Substitutions in a nanobody against a cupin domain

The target is a cupin domain-containing protein from Microbacteriaceae: MKTVITAETADGRSIVAREERPIELVASGFPQFGNVPLDASDGPIPLPNDGTRHRNPSFFPPAGGYRFFLLRIDPQNNEPTEPPSVDQWAEAEAMFPGLFSGYGDDGLERTDTVDFGYVVEGSATLVLGDGSETRLEAGDAFVQNGTRHRWYNPGDAPATLVIVITGQPRG

The starting nanobody, numbered sequentially along its chain, is: EVQLVESGGGLVQAGGSLGLSCSASGLTGSFYITGWYRQAPGKQREFVARITVFGRTKYADTVKGRFTISRDNAKNTVYLQMNSLKPEDTAVYYCSSLWGIGFRYWGQGTLVTVSS

Backbone model:
Amino acid sequence: MKTVITAETADGRSIVAREERPIELVASGFPQFGNVPLDASDGPIPLPNDGTRHRNPSFFPPAGGYRFFLLRIDPQNNEPTEPPSVDQWAEAEAMFPGLFSGYGDDGLERTDTVDFGYVVEGSATLVLGDGSETRLEAGDAFVQNGTRHRWYNPGDAPATLVIVITGQPRG
Amino acid sequence: EVQLVESGGGLVQAGGSLGLSCSASGLTGSFYITGWYRQAPGKQREFVARITVFGRTKYADTVKGRFTISRDNAKNTVYLQMNSLKPEDTAVYYCSSLWGIGFRYWGQGTLVTVSS
């Protein structure tokens, strides 16, 4: 799976600047992320004509910002029986600073974002803070309005989601 | 199978100190959150303290300033140092660990009795 990134040259031509492949976390038991997005929320368009991937200071966007990524959710039966090492946790945090910042003591996540997503492949279950479960299949979309949630996959094949998250102030 | 093992419980006089420890048998990795909960007779289990794999701590208001949670990565062990103990701290103390996707593990509990 590839991500095509366009840009405009100094003389005004539209180009394909880059093609990128998904980034996978090394540690098992994490969500798998691909194509960690450019943070263009505070910069002018067109983007630089070299398609340079910006280093984000944090995984989650500030208010008015956005991120675009792929999320792979492996089947629950393939979950490792060994938690990540301290070094593997540190590597994931360094690669995606703040990735775990919304993660609560109850195992649910809440972030100051609105998340727009689409299931590309497989199926996944969305669990909310009230304990409700909603199964999503390929072709289904969702809008996560900053609620406490987690994802899991009770099936036997990976699920792949495309997600845009947008930073929002919490009231 | 993952098992959390608590140790260090016992009887202590009010104003005294006691140290608890929690380790995960057979594991070399670390949970994202490990913490302590307690249950007094006739009451619901309540949060005491927790520490993340990155060392960030959180305490219940009733124990702030008296209890200290810490971890030793080399021993894969989490400690709860309890100082200035009060009779109200009498409870069974449970270790609990949380792995990312909602798996929560509990220890068997260790009794702490604070005599007046």

Every structure and binding outcome here is a computer prediction, not a measurement.

Q: In trial 1, is F54Y in the binder's CDR2 bad news for predicted binding?

A: Yes, predicted binding suffers badly. F54 rests against target W89 and E93, both helical. Tyrosine adds only a hydroxyl, which may be hard to accommodate there, but the variant cannot be placed reliably enough to tell. The starting design remains the current lead.

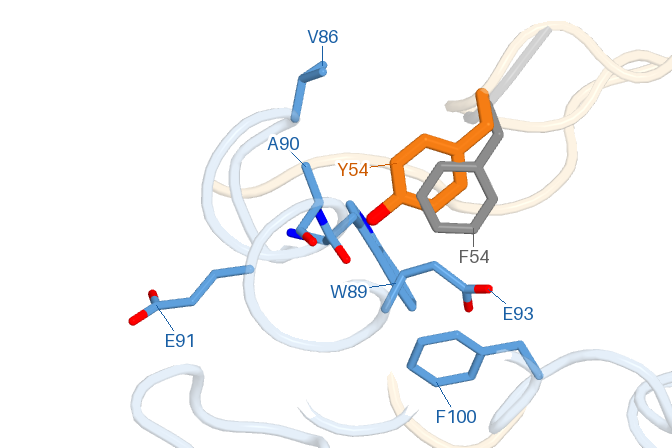
F54Y is overlaid on the earlier pose near target W89 and E93, with the old side chain gray, the new one orange and target residues blue. Only one of the repeated predictions is pictured each time, with dashes for its possible hydrogen bonds; the discussion ignores those that don't recur across predictions.

Q: In trial 2, does L98F in CDR3 hurt modelled binding?

A: No, modelled binding is essentially unchanged. Leucine lies against target D105, D106 and G107, while phenylalanine meets Y103 and G107. Backbone hydrogen bonds from binder G29 to target E82 and binder I101 to target Y103 disappear, perhaps offsetting the new aromatic contact. L98 stays.

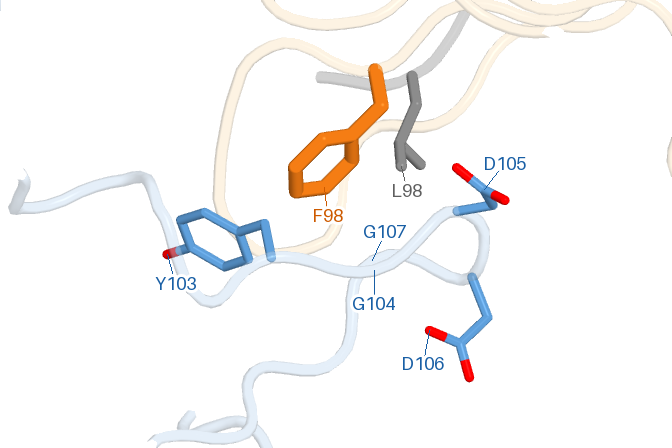
L98F is shown with target Y103 through G107.

Q: In trial 3, would R50K and F54W in CDR2, with L98G in CDR3, be expected to mature affinity?

A: No, they erode predicted affinity and are discarded. The substitutions shorten the side chain that forms a salt bridge with target D105, enlarge the ring beside W89 and remove the leucine near G107. With no dependable pose, none can be singled out.

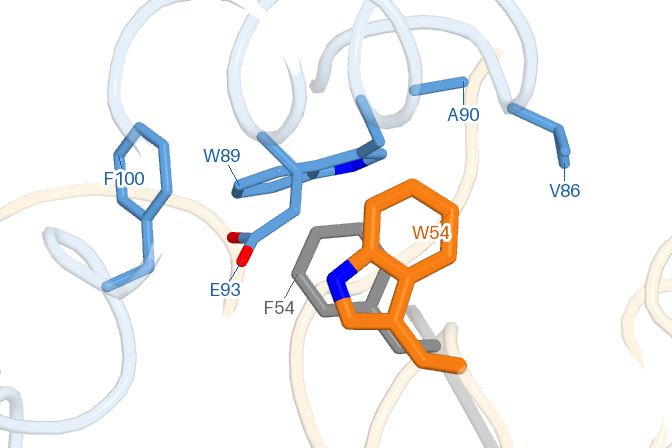
F54W is shown with target V86, W89, A90, E93 and F100.

Q: If trial 4 makes G26Y and G29E in CDR1, plus F54T, do we lose predicted affinity?

A: Yes, predicted affinity falls steeply, and the current lead stands. Binder G26 grazes target E82, and G29 hydrogen-bonds to it through the backbone. Glutamate could repel E82, and threonine gives up the ring against W89, but the pose is uncertain and the effects are inseparable.

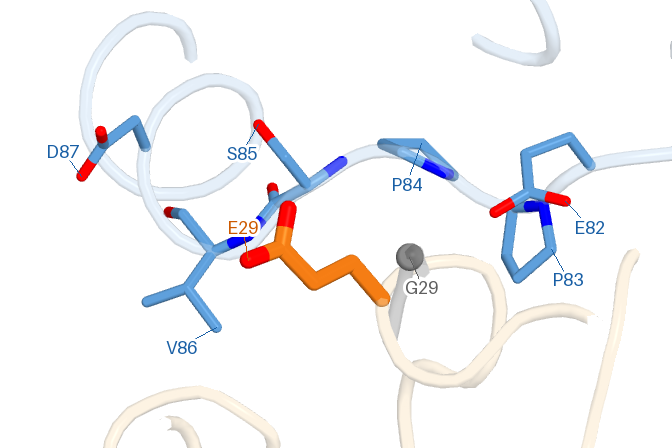
G29E is overlaid on the earlier pose beside target E82 through D87.

Q: How is trial 5, L27R in CDR1, predicted to fare against the current lead?

A: It fares about equally in the prediction. Leucine lies along target E82 and P83, whereas arginine only brushes P83 and forms no salt bridge. Binder T28 and G29 lose their backbone hydrogen bonds to E82, and binder Y32 leaves target Y103. The contacts do not explain why these losses cost so little. L27 stays.

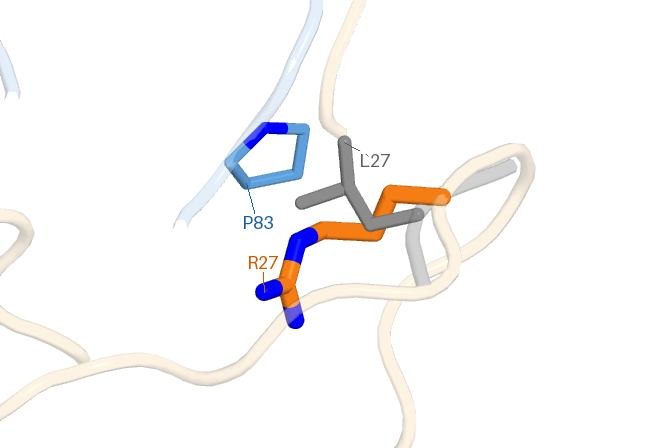
L27R is shown near target P83, with the old binder overlaid on the new pose.

Q: If L27I, S30R and Y32H in CDR1 are the only differences in trial 6, does predicted binding remain the same?

A: No, predicted binding decreases sharply, and all are dropped. In the current lead, binder L27 meets target P83, S30 makes backbone hydrogen bonds with P84 and W89, and Y32 nestles against W89, F100 and Y103. Arginine might crowd the backbone pairing, and histidine offers less aromatic surface, but no trustworthy pose emerges to test either idea.

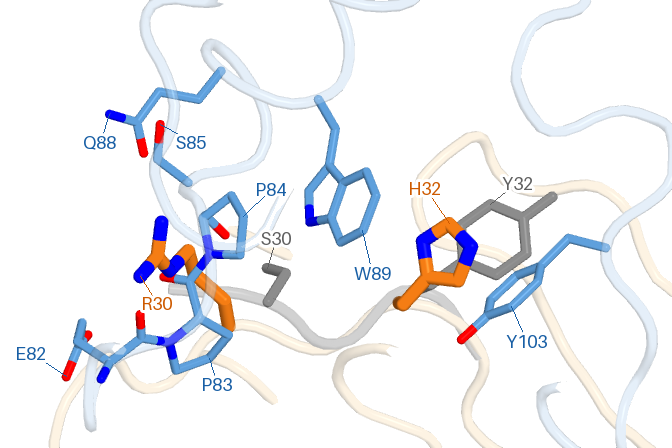
S30R and Y32H are overlaid on the earlier pose near target P84, W89 and Y103.

Q: In trial 7, is F54G bad news for modelled binding?

A: Yes, modelled binding suffers, so F54 stays. Glycine removes the whole side chain that covers target W89 and E93. Lost packing is a plausible cause, although the variant's placement is unresolved.

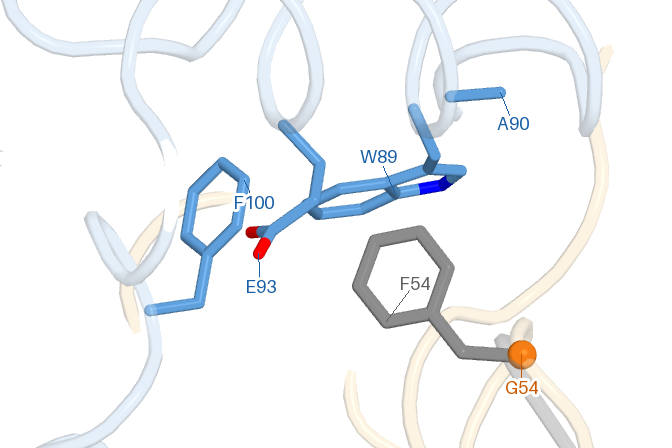
F54G is overlaid on the earlier pose near target W89, A90, E93 and F100.

Q: In trial 8, does F54I hurt predicted binding?

A: Yes, it hurts predicted binding severely and is set aside, again without a reliable pose. Isoleucine is hydrophobic, but branched where phenylalanine is flat. Since tyrosine and glycine also lose, the surface at target W89 and E93 seems to need phenylalanine's particular shape and nonpolar tip.

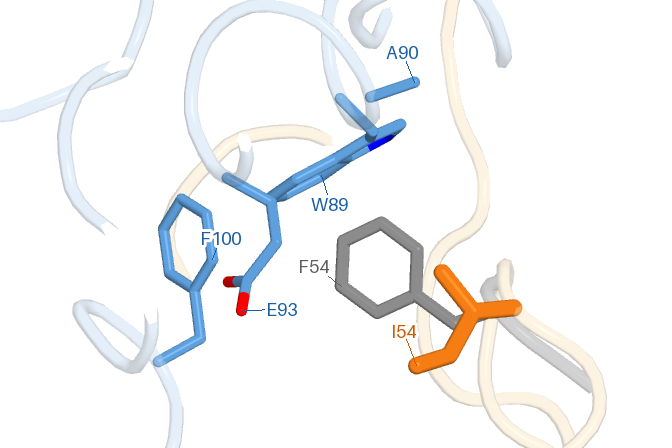
F54I is overlaid on the earlier pose near target W89, A90, E93 and F100.

Q: In trial 9, would F31S in CDR1 count as affinity-maturing in the model?

A: No, it erodes modelled affinity, and F31 stays. This ring only skims target P83 and W89, and the serine variant has no settled pose, so contacts explain little. Phenylalanine may help hold CDR1 in shape.

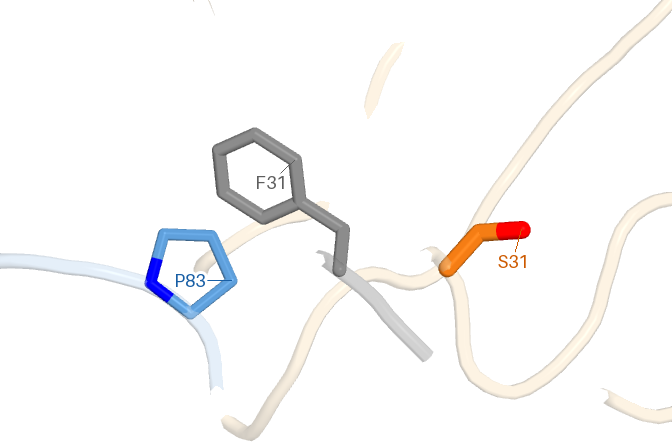
F31S is shown with target P83.

Q: If trial 10 makes G29D in CDR1, do we lose predicted affinity?

A: Yes, predicted affinity falls, and G29 stays. Its backbone hydrogen-bonds to target E82. Aspartate, like the earlier glutamate, brings bulk and negative charge near that acid and may disturb the loop. This remains an inference, since the variant cannot be placed with confidence.

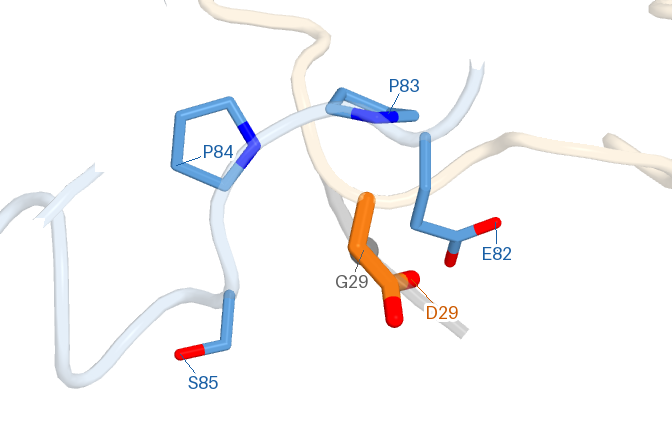
G29D is overlaid on the earlier pose beside target E82 through S85.

Q: How is trial 11, R104V in CDR3, predicted to fare against the current lead?

A: It fares better in the prediction and becomes the current lead. Arginine hydrogen-bonds to the backbone of target D105, while valine merely grazes G107. Binder Y37 gains contact with target D105, and binder F54 with A90. However, binder R50 loses its salt bridge to D105, and Y32 loses its hydrogen bond to F100 and its contact with Y103. The smaller side chain may let the binder resettle, but this exchange does not clearly explain the gain.

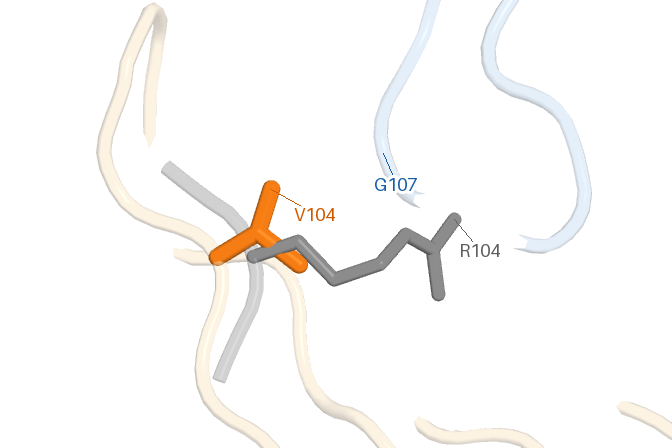
R104V is shown near target G107, with the old binder overlaid on the new pose.

Q: If I33R in CDR1 is the only difference from the current lead in trial 12, does predicted binding remain the same?

A: No, predicted binding increases, and R33 is carried forward alongside V104. In the preceding design, isoleucine has no consistent target contact. Arginine forms a salt bridge with target D105 and hydrogen bonds to the backbone of Y103 and G104. Its long, positively charged side chain appears well suited to this acidic loop and its backbone oxygens.

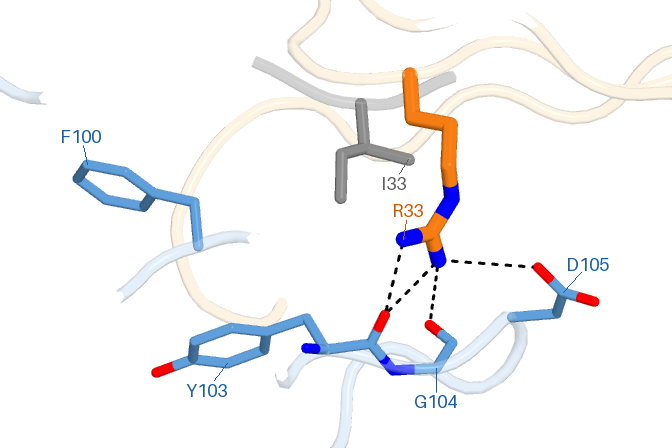
I33R is shown with target F100, Y103, G104 and D105.

Q: In trial 13, is G102M in CDR3 bad news for predicted binding?

A: Yes, predicted binding suffers, so the current lead stands. Glycine lightly touches target Y103, G107 and R150. Methionine instead reaches target I73, while binder framework residue N73 loses contact with V86. In this setting, the added bulk may shift the binder unfavorably.

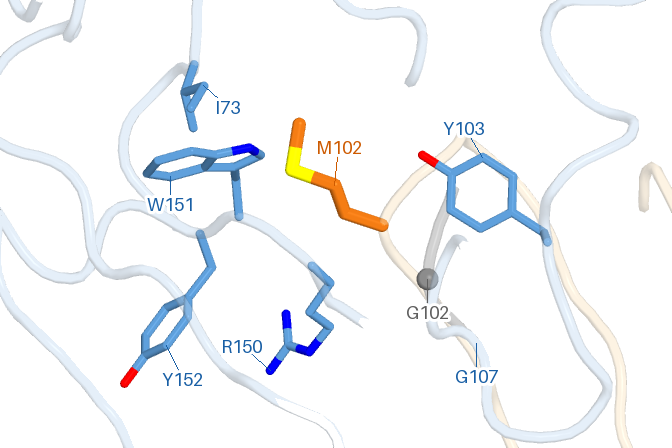
G102M is shown with target I73, Y103, G107 and R150.

Q: In trial 14, does combining K58E in CDR2 with G100P and G102M in CDR3 hurt modelled binding?

A: No, it helps modelled binding, and all three substitutions join the current lead. Neither lysine nor glutamate at binder position 58 holds a steady contact. Binder G100 only brushes target W89, whereas proline sits against W89, F100 and Y103, and binder W99 gains contact with W89. Proline's rigid, nonpolar ring plausibly suits these aromatics. Methionine now meets target E79 rather than I73. Since G102M alone loses, its companions appear to matter, but neither is tested separately.

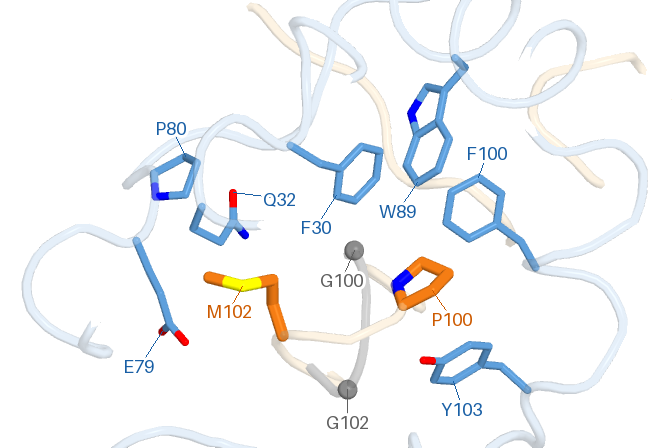
G100P and G102M are shown with target E79, W89, F100 and Y103.

Q: In trial 15, would T28K in CDR1, with P100M and M102G in CDR3, be expected to mature affinity?

A: No, they erode predicted affinity and are discarded. Lysine keeps the backbone hydrogen bond to target E82 but loses threonine's side-chain bond. Methionine at binder position 100 meets target P80 instead of the aromatic cluster, and G102 gives up E79 for glancing contacts with Y103, G107 and R150. Binder W99 also loses P84 and W89. This fits a useful role for proline without isolating it.

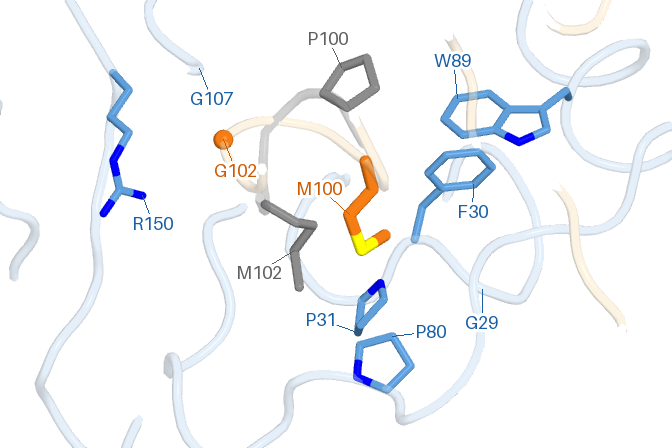
P100M and M102G are shown with target P80, W89, G107 and R150.

The best design overall comes from trial 14 and carries I33R, K58E, G100P, G102M and R104V. It is predicted to bind far better than the start, with moderate confidence in its interface.

Its sequence is: EVQLVESGGGLVQAGGSLGLSCSASGLTGSFYRTGWYRQAPGKQREFVARITVFGRTEYADTVKGRFTISRDNAKNTVYLQMNSLKPEDTAVYYCSSLWPIMFVYWGQGTLVTVSS

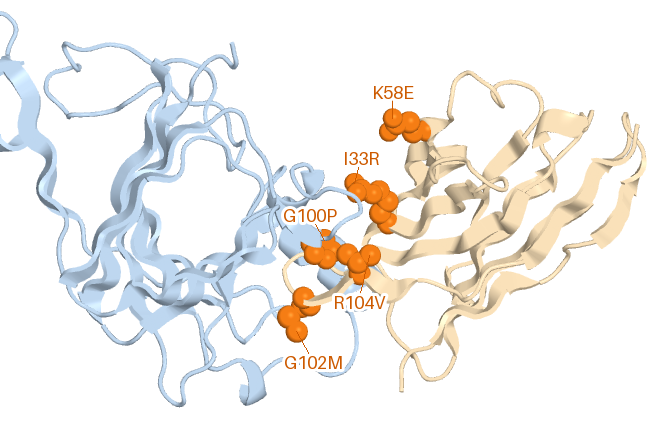
The final complex shows the target in pale blue, the binder in pale orange and the side chains that differ from the start as orange spheres.

For this target, the predictions favor nonpolar rings around W89, F100 and Y103, supplied by binder Y32, F54, W99 and P100. Phenylalanine at 54 outperforms every replacement tried, while proline at 100 is supported only in combination. At target D105, they favor positive charge and hydrogen-bond donors: binder R33 has the direct evidence, joined in the final design by Y37 and a restored R50 salt bridge. Nearby, binder position 104 does better with compact valine than with arginine.

Along target E82 to P84, the predictions favor keeping binder T28, G29 and S30 for their hydrogen bonds, with F31 beside P83. Binder positions 27 and 98 each tolerate a substitution without gain. The changes to avoid are replacing F54, putting an acid at 29, shrinking F31 to serine and introducing methionine at 102 on its own.